# Designing a minibinder for a Bacteroidia DNA starvation/stationary phase protection protein

A protein surface that mixes nonpolar side chains with charged and polar groups poses two problems: a binder has to shield the former from water and compensate the latter for any water it displaces. The target here, a DNA starvation/stationary phase protection protein from Bacteroidia, offered such a site, formed mostly by helices.

Target sequence: MNIKNQKLTEKLNQLLADYQIYYQNLRGLHWNVKGPQFFMLHEKYEELYNEAAEVIDEIAERILMVGGQPLHTFEDYLKTAQLKVVAGVSDGKQGVEVVLDNSRSLLEHFNEILELADGDEGTSALVSDLIGAAEKRIWMLSAYLG

Starting minibinder, 70 residues: RSDEEILEEAAEYFREIRSVYERLRAEGSPDSREVLRARDEAFDILWDQVDLEEALEALKERYAEVERYQ

Backbone model:
Amino acid sequence: MNIKNQKLTEKLNQLLADYQIYYQNLRGLHWNVKGPQFFMLHEKYEELYNEAAEVIDEIAERILMVGGQPLHTFEDYLKTAQLKVVAGVSDGKQGVEVVLDNSRSLLEHFNEILELADGDEGTSALVSDLIGAAEKRIWMLSAYLG
Amino acid sequence: RSDEEILEEAAEYFREIRSVYERLRAEGSPDSREVLRARDEAFDILWDQVDLEEALEALKERYAEVERYQ
Repeated sequence: MNIKNQKLTEKLNQLLADYQIYYQNLRGLHWNVKGPQFFMLHEKYEELYNEAAEVIDEIAERILMVGGQPLHTFEDYLKTAQLKVVAGVSDGKQGVEVVLDNSRSLLEHFNEILELADGDEGTSALVSDLIGAAEKRIWMLSAYLG
Repeated sequence: RSDEEILEEAAEYFREIRSVYERLRAEGSPDSREVLRARDEAFDILWDQVDLEEALEALKERYAEVERYQ
């Protein structure tokens, strides 16, 4: 049990760190967006980062519930995250491509945690909801770009 | 009809609306502004998808609004 919880905590902290990078990437996209899609994308990026902030809190609280300690410093997030920092993107198409890429990376992470969390109903419920939302987001963004 | 099929049909209506907008914009047509609104509304419908059948019907309505510009 402690070894399984340590692996789960490690994966949840990796997800937490990635979500922090995703959150800040979205805020950067929101601040920098320019062009004919400005009003639409400006609003949508804000909706996404507000959702991400809520998910960040849920992941951190889940880590506490399984007996772990959530990462809580910028240094630890940058050291732990696999998702890349994105800077200087103002083009609407490129910004949607960033969200699509980040969403695909997060979806892989959710599926890994779902497999690890077999028998942990609380963690499974959390990531199952995130999987559904990410799949719909990926599909919609792909349709938008195509 | 599966959820995937409904979503794919809805996305096709969005892409048709986007195509009309892009053509009118490239031609310099002032009608592109009316189609721009339909495109943005179609995007919002896809983005906010709560009920797939309702989203599909709403996208069909947005497409009907721009069909005369084809």

However plausible, the structures and binding effects described here were computed, not measured. A script chose the replacements, and each variant was made from and compared with the best design so far, called the parent.

## 1. D44F/D48H

D44F/D48H scored below the starting design, which remained the parent. Two acidic residues on binder helix 2 became aromatic. Neither design could be placed reliably on the target, so contacts could not explain the difference.

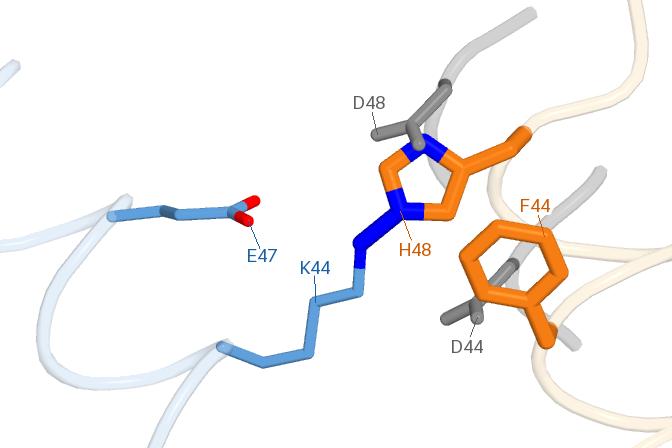
Binder D44F/D48H with target K44 and E47, showing old side chains in gray, new ones in orange and target residues in blue. In every panel, a dashed line is a polar contact in that particular model; the text goes by what most predictions agree on, which may be fewer bonds.

## 2. L7F/R39F

L7F/R39F was predicted to stabilize the complex and became the parent. The binder now had a defined position: F7 on helix 1 lay against target W139, M140 and A143, and F39 on helix 2 against target Q37 and Y144. The rings may have supplied useful nonpolar surface, though their contributions could not be separated.

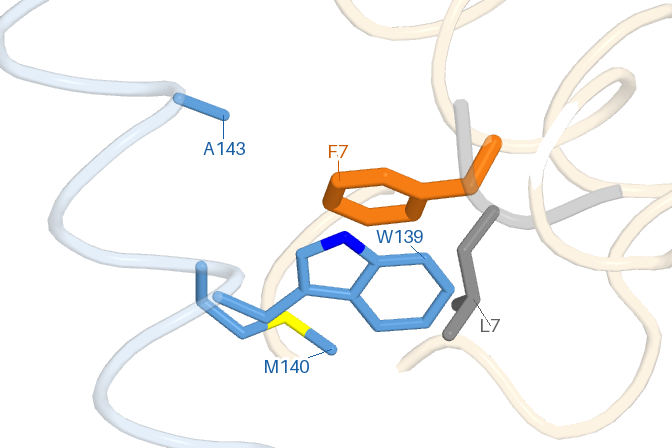
Binder L7F with target W139, M140 and A143.

## 3. W47I

With W47I, the binder was predicted to bind far more weakly. Its tryptophan had rested against target K44, L48 and L141 and hydrogen-bonded to target E47; with isoleucine, no reliable binding mode remained. Isoleucine has neither the broad ring nor its NH donor, which suggested that hydrophobicity alone was insufficient here.

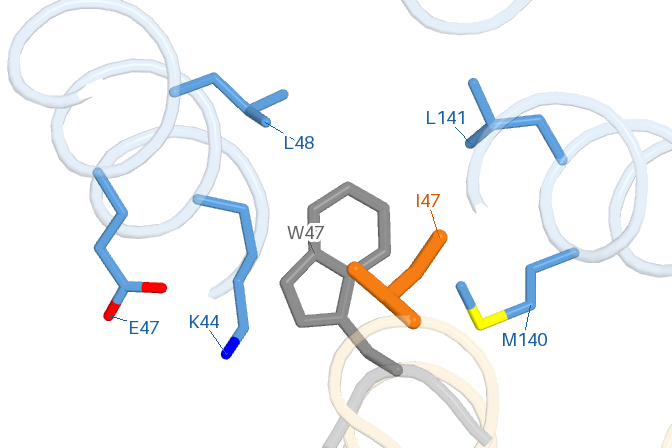
Binder W47I with target K44, E47, L48, M140 and L141.

## 4. F7K/Q49A

F7K/Q49A scored far above the parent and was carried forward. Binder K7 kept only the contact with target W139, while binder loop residue 49 retained its backbone hydrogen bond to target K136. Elsewhere, binder L46 gained contact with target W139 and M140, and binder L36 with target Q37, although binder D48 lost its salt bridge to target K44. Removing the ring may have let helix 2 settle against the target, but neither replacement was tested alone.

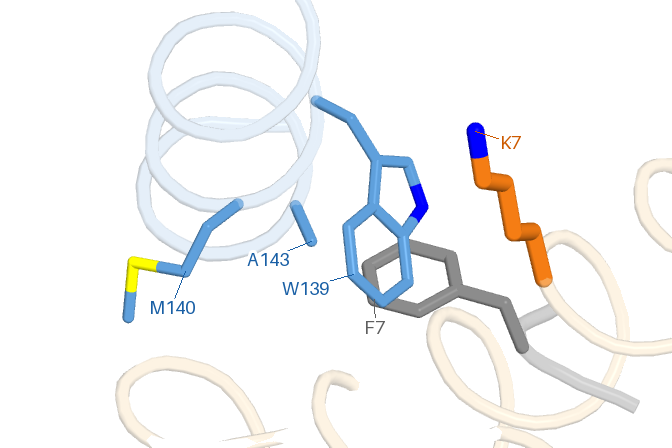
Binder F7K with target W139, M140 and A143.

## 5. D40A/D44E

D40A/D44E was predicted to destabilize the complex. Binder D40 had hydrogen-bonded to target Q37 and lain against target M40, whereas alanine only grazed the methionine. Binder E44 kept the salt bridge to target K44 but came close to the target's negatively charged E43, and binder L36 lost target Q37. The missing hydrogen bond, charge repulsion or both could have been responsible.

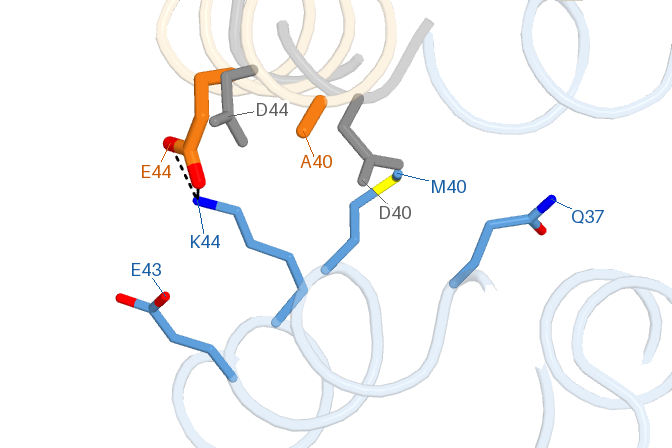
Binder D40A/D44E with target Q37, M40, E43 and K44.

## 6. L46W

L46W scored about level with the parent and was not kept. Like leucine, tryptophan covered target W139 and M140, and it also reached target A143 and hydrogen-bonded to the target's M140 backbone. Other contacts appeared, including binder Y21 with target P36, but binder R18, R25 and L36 lost their links to target G146, P36 and Q37, respectively. Gains and losses apparently cancelled.

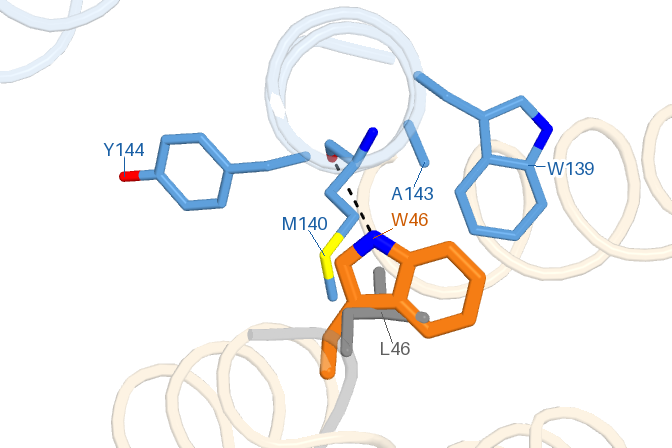
Binder L46W with target W139, M140, A143 and Y144.

## 7. D40W

The D40W variant was predicted to bind more weakly. Tryptophan still lay against target M40, but the hydrogen bond to target Q37 disappeared. Binder L36 also lost target P36 and Q37, and binder L46 lost target M40. As in variant 5, the small hydrogen-bond acceptor seemed to suit this position better than a nonpolar side chain.

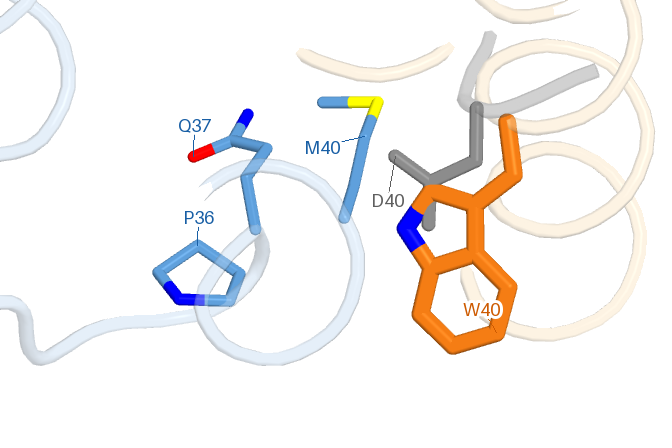
Binder D40W with target P36, Q37 and M40.

## 8. R25I/L36R

R25I/L36R scored far below the parent. Binder R25 had leaned on target P36, whereas isoleucine made no lasting contact. Binder L36 had fitted against target P36 and Q37, but arginine only brushed target P36 and F39, and binder D40 lost its hydrogen bond to target Q37. Together the replacements probably loosened the hold on this target loop.

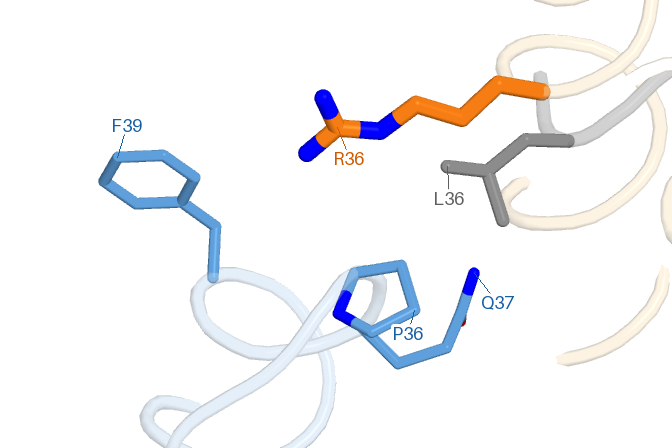
Binder L36R with target P36, Q37 and F39.

## 9. A11V

The A11V variant was predicted to bind more tightly and became the parent. Alanine on helix 1 had scarcely reached target W139 and A143, while valine sat against both, its added methyl groups probably filling a gap. Along the same helix, binder F14 gained contact with target M140, and binder R15 met target A143 and hydrogen-bonded to the target's S142 backbone.

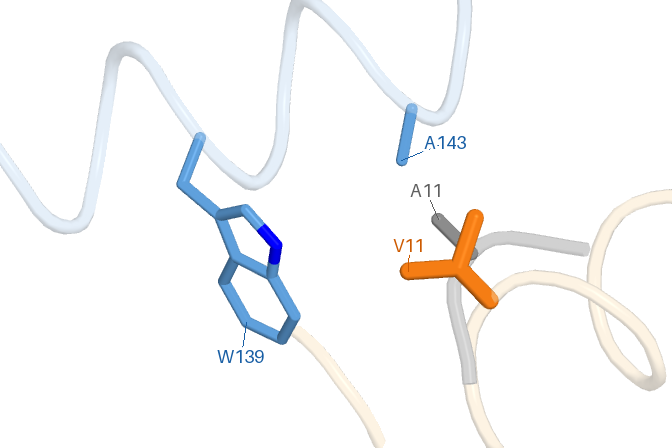
Binder A11V with target W139 and A143.

## 10. D44M/V50P

D44M/V50P was predicted to destabilize the complex greatly. Binder residue 44 traded its salt bridge to target K44 for a glancing contact with target M40. Binder D48 took up the bridge, but binder F14 lost target M40 and binder W47 lost its hydrogen bond to target E47. Binder loop residue 50 made no persistent contact in either form, though proline could have added to the cost by constraining the backbone.

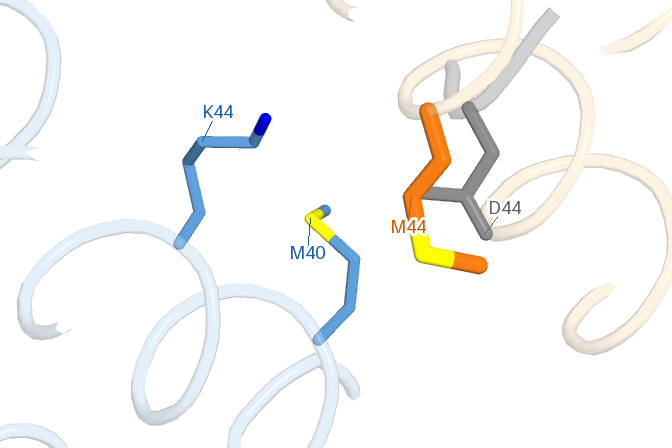
Binder D44M with target M40 and K44.

## 11. D44M/L46A

D44M/L46A scored far below the parent. Binder M44 settled against target M40 without the bridge to target K44, and binder A46 kept target M140 but lost target W139. Binder A10 and L52 picked up that tryptophan, yet binder R15 lost its hydrogen bonds to the target backbone. The new packing apparently could not offset these losses.

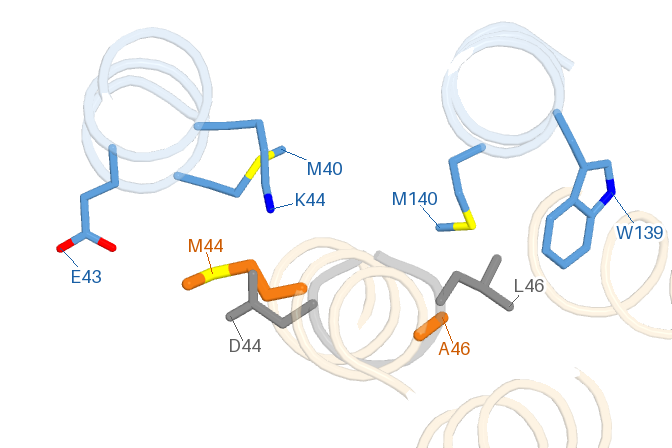
Binder D44M/L46A with target M40, E43, K44, W139 and M140.

## 12. R1M/D44M

The R1M/D44M variant was predicted to bind much more weakly. Binder residue 1 had no stable target contact before or after. Binder M44 only skimmed target K44, and binder F14 lost target M140. The missing charge pair was the likelier cause, although an effect at the binder's terminus could not be excluded.

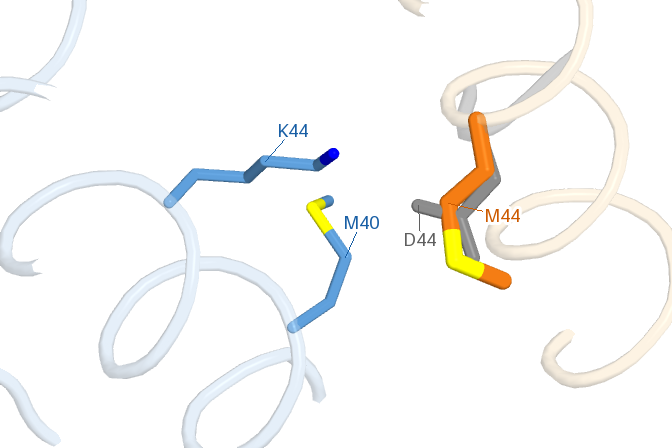
Binder D44M with target M40 and K44.

## 13. F14W/R25M

For F14W/R25M, a large destabilization was predicted. The bigger ring at binder position 14 kept target A143 and Y144 but lost target M140, and binder M25 did not maintain arginine's contact with target P36. Binder R15 also lost its hydrogen bonds to target S142 and A143. Tryptophan may have shifted helix 1, but the blame could not be divided between the replacements.

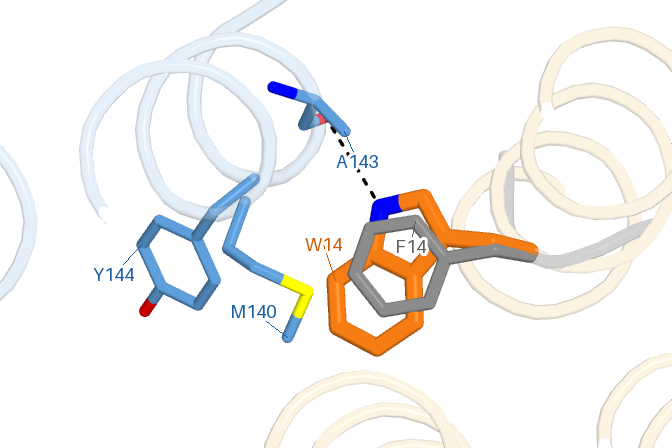
Binder F14W with target M140, A143 and Y144.

## 14. L46A

L46A alone scored below the parent. Alanine retained target M140 but not target W139; binder V11 also lost that tryptophan, and binder F14 lost target Y144. Leucine's bulk probably helped seat both helices on this patch. The decline was smaller than in variant 11, indicating that D44M had added a cost of its own there.

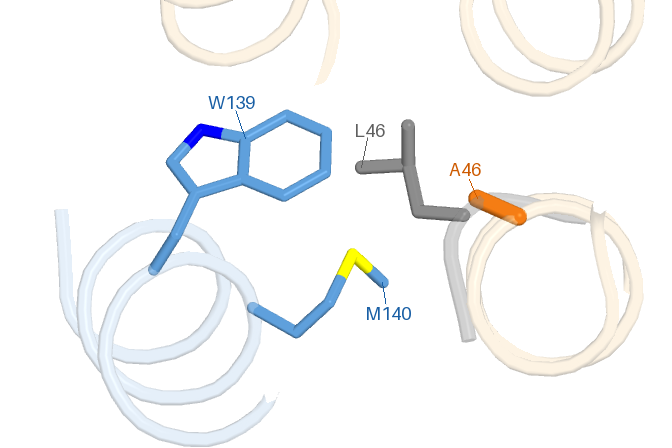
Binder L46A with target W139 and M140.

## 15. L46D

L46D was predicted to destabilize the complex severely. Leucine had covered target W139 and M140, whereas the aspartate variant could not be positioned with confidence. Burying a carboxylate against these nonpolar groups would be costly, a reading consistent with the tolerance for tryptophan and the milder penalty for alanine.

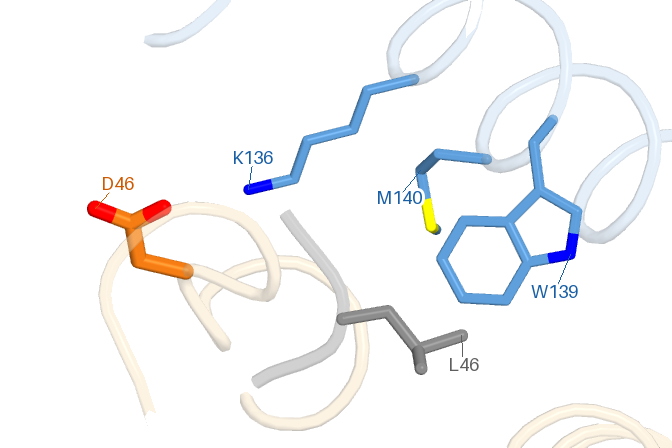
Binder L46D, laid onto the parent's pose, with target K136, W139 and M140.

## 16. V35A/D44M

V35A/D44M scored below the parent. Binder residue 35 made no sustained contact either way, and binder M44 only grazed target M40 and K44. As in variant 10, binder D48 took over the salt bridge while binder W47 lost its hydrogen bond to target E47. The contacts did not explain why this penalty was milder than in the other D44M variants.

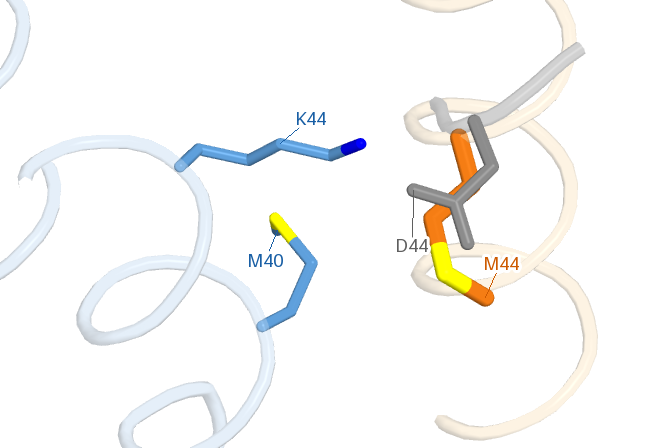
Binder D44M with target M40 and K44.

## 17. R18L/R37E

With R18L/R37E, weaker binding was predicted. Binder R18 had hydrogen-bonded to the backbone of target A143, Y144 and G146, while leucine merely brushed the tyrosine. Binder residue 37 had no steady target partner in either form. Binder R15 and D40 also lost hydrogen bonds to target S142 and Q37, respectively. Losing the donors at binder position 18 plausibly mattered, though the charge reversal could have acted indirectly.

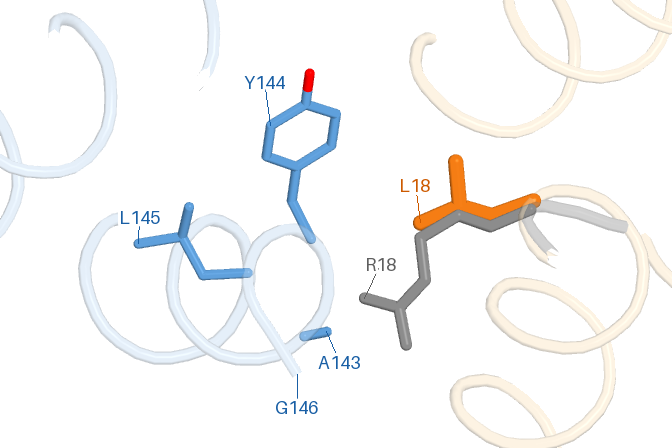
Binder R18L with target A143, Y144, L145 and G146.

## 18. R18I/F43L

R18I/F43L scored below the parent. Binder I18 lay against target Y144 but could not reproduce arginine's hydrogen bonds. Binder L43 kept target M40, M140 and Y144 while losing target K44, and binder R15 exchanged a hydrogen bond to target S142 for one to target Y144. The result fitted a preference for donors at binder position 18, but the lost aromatic ring may also have contributed.

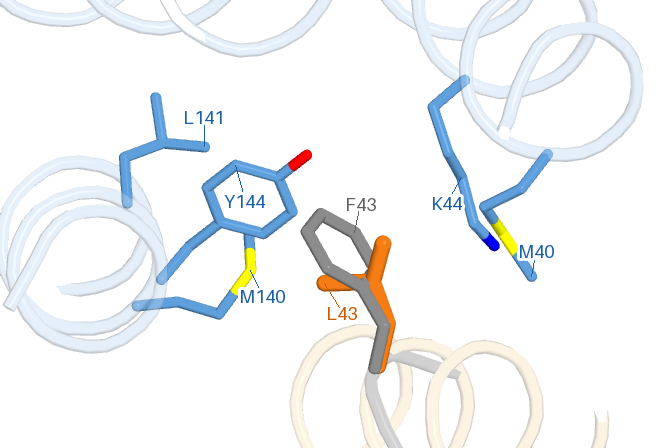
Binder F43L with target M40, K44, M140, L141 and Y144.

## The resulting design and what the predictions favored

The best design was variant 9, carrying L7K/A11V/R39F/Q49A relative to the start. It scored far above the starting design, and its interface was predicted with confidence.

Final sequence: RSDEEIKEEAVEYFREIRSVYERLRAEGSPDSREVLRAFDEAFDILWDAVDLEEALEALKERYAEVERYQ

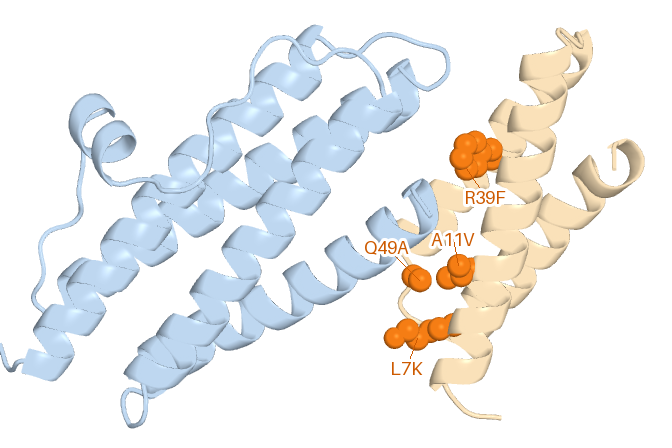
The whole final complex, with the target in pale blue, the binder in pale orange and side chains that differ from the start as orange spheres.

The predictions favored a fitted nonpolar cover over target W139, M140, A143 and Y144, supplied by binder V11, F14, F43 and L46 and flanked by binder K7 and F39. On the binder, valine outscored alanine at position 11, position 46 called for a large nonpolar side chain such as leucine or tryptophan, and position 47 strongly favored tryptophan over isoleucine, probably for its broad packing and hydrogen bond to target E47.

Around that core, the predictions favored specific polar partners: binder D44 for target K44, binder D40 for target Q37, and binder R15 and R18 for the backbone at the target's C-terminal end. Binder R25 and L36 held the loop at target P36. Several of these assignments rested only on paired replacements or modelled contacts.

The clearest things to avoid on the binder were an acidic or very small residue at position 46, loss of the indole at 47, a bulky ring at 40 and methionine in place of the charge at 44. In these models, added hydrophobic bulk helped where it appeared to fill a gap, but did not make up for a lost hydrogen bond or salt bridge.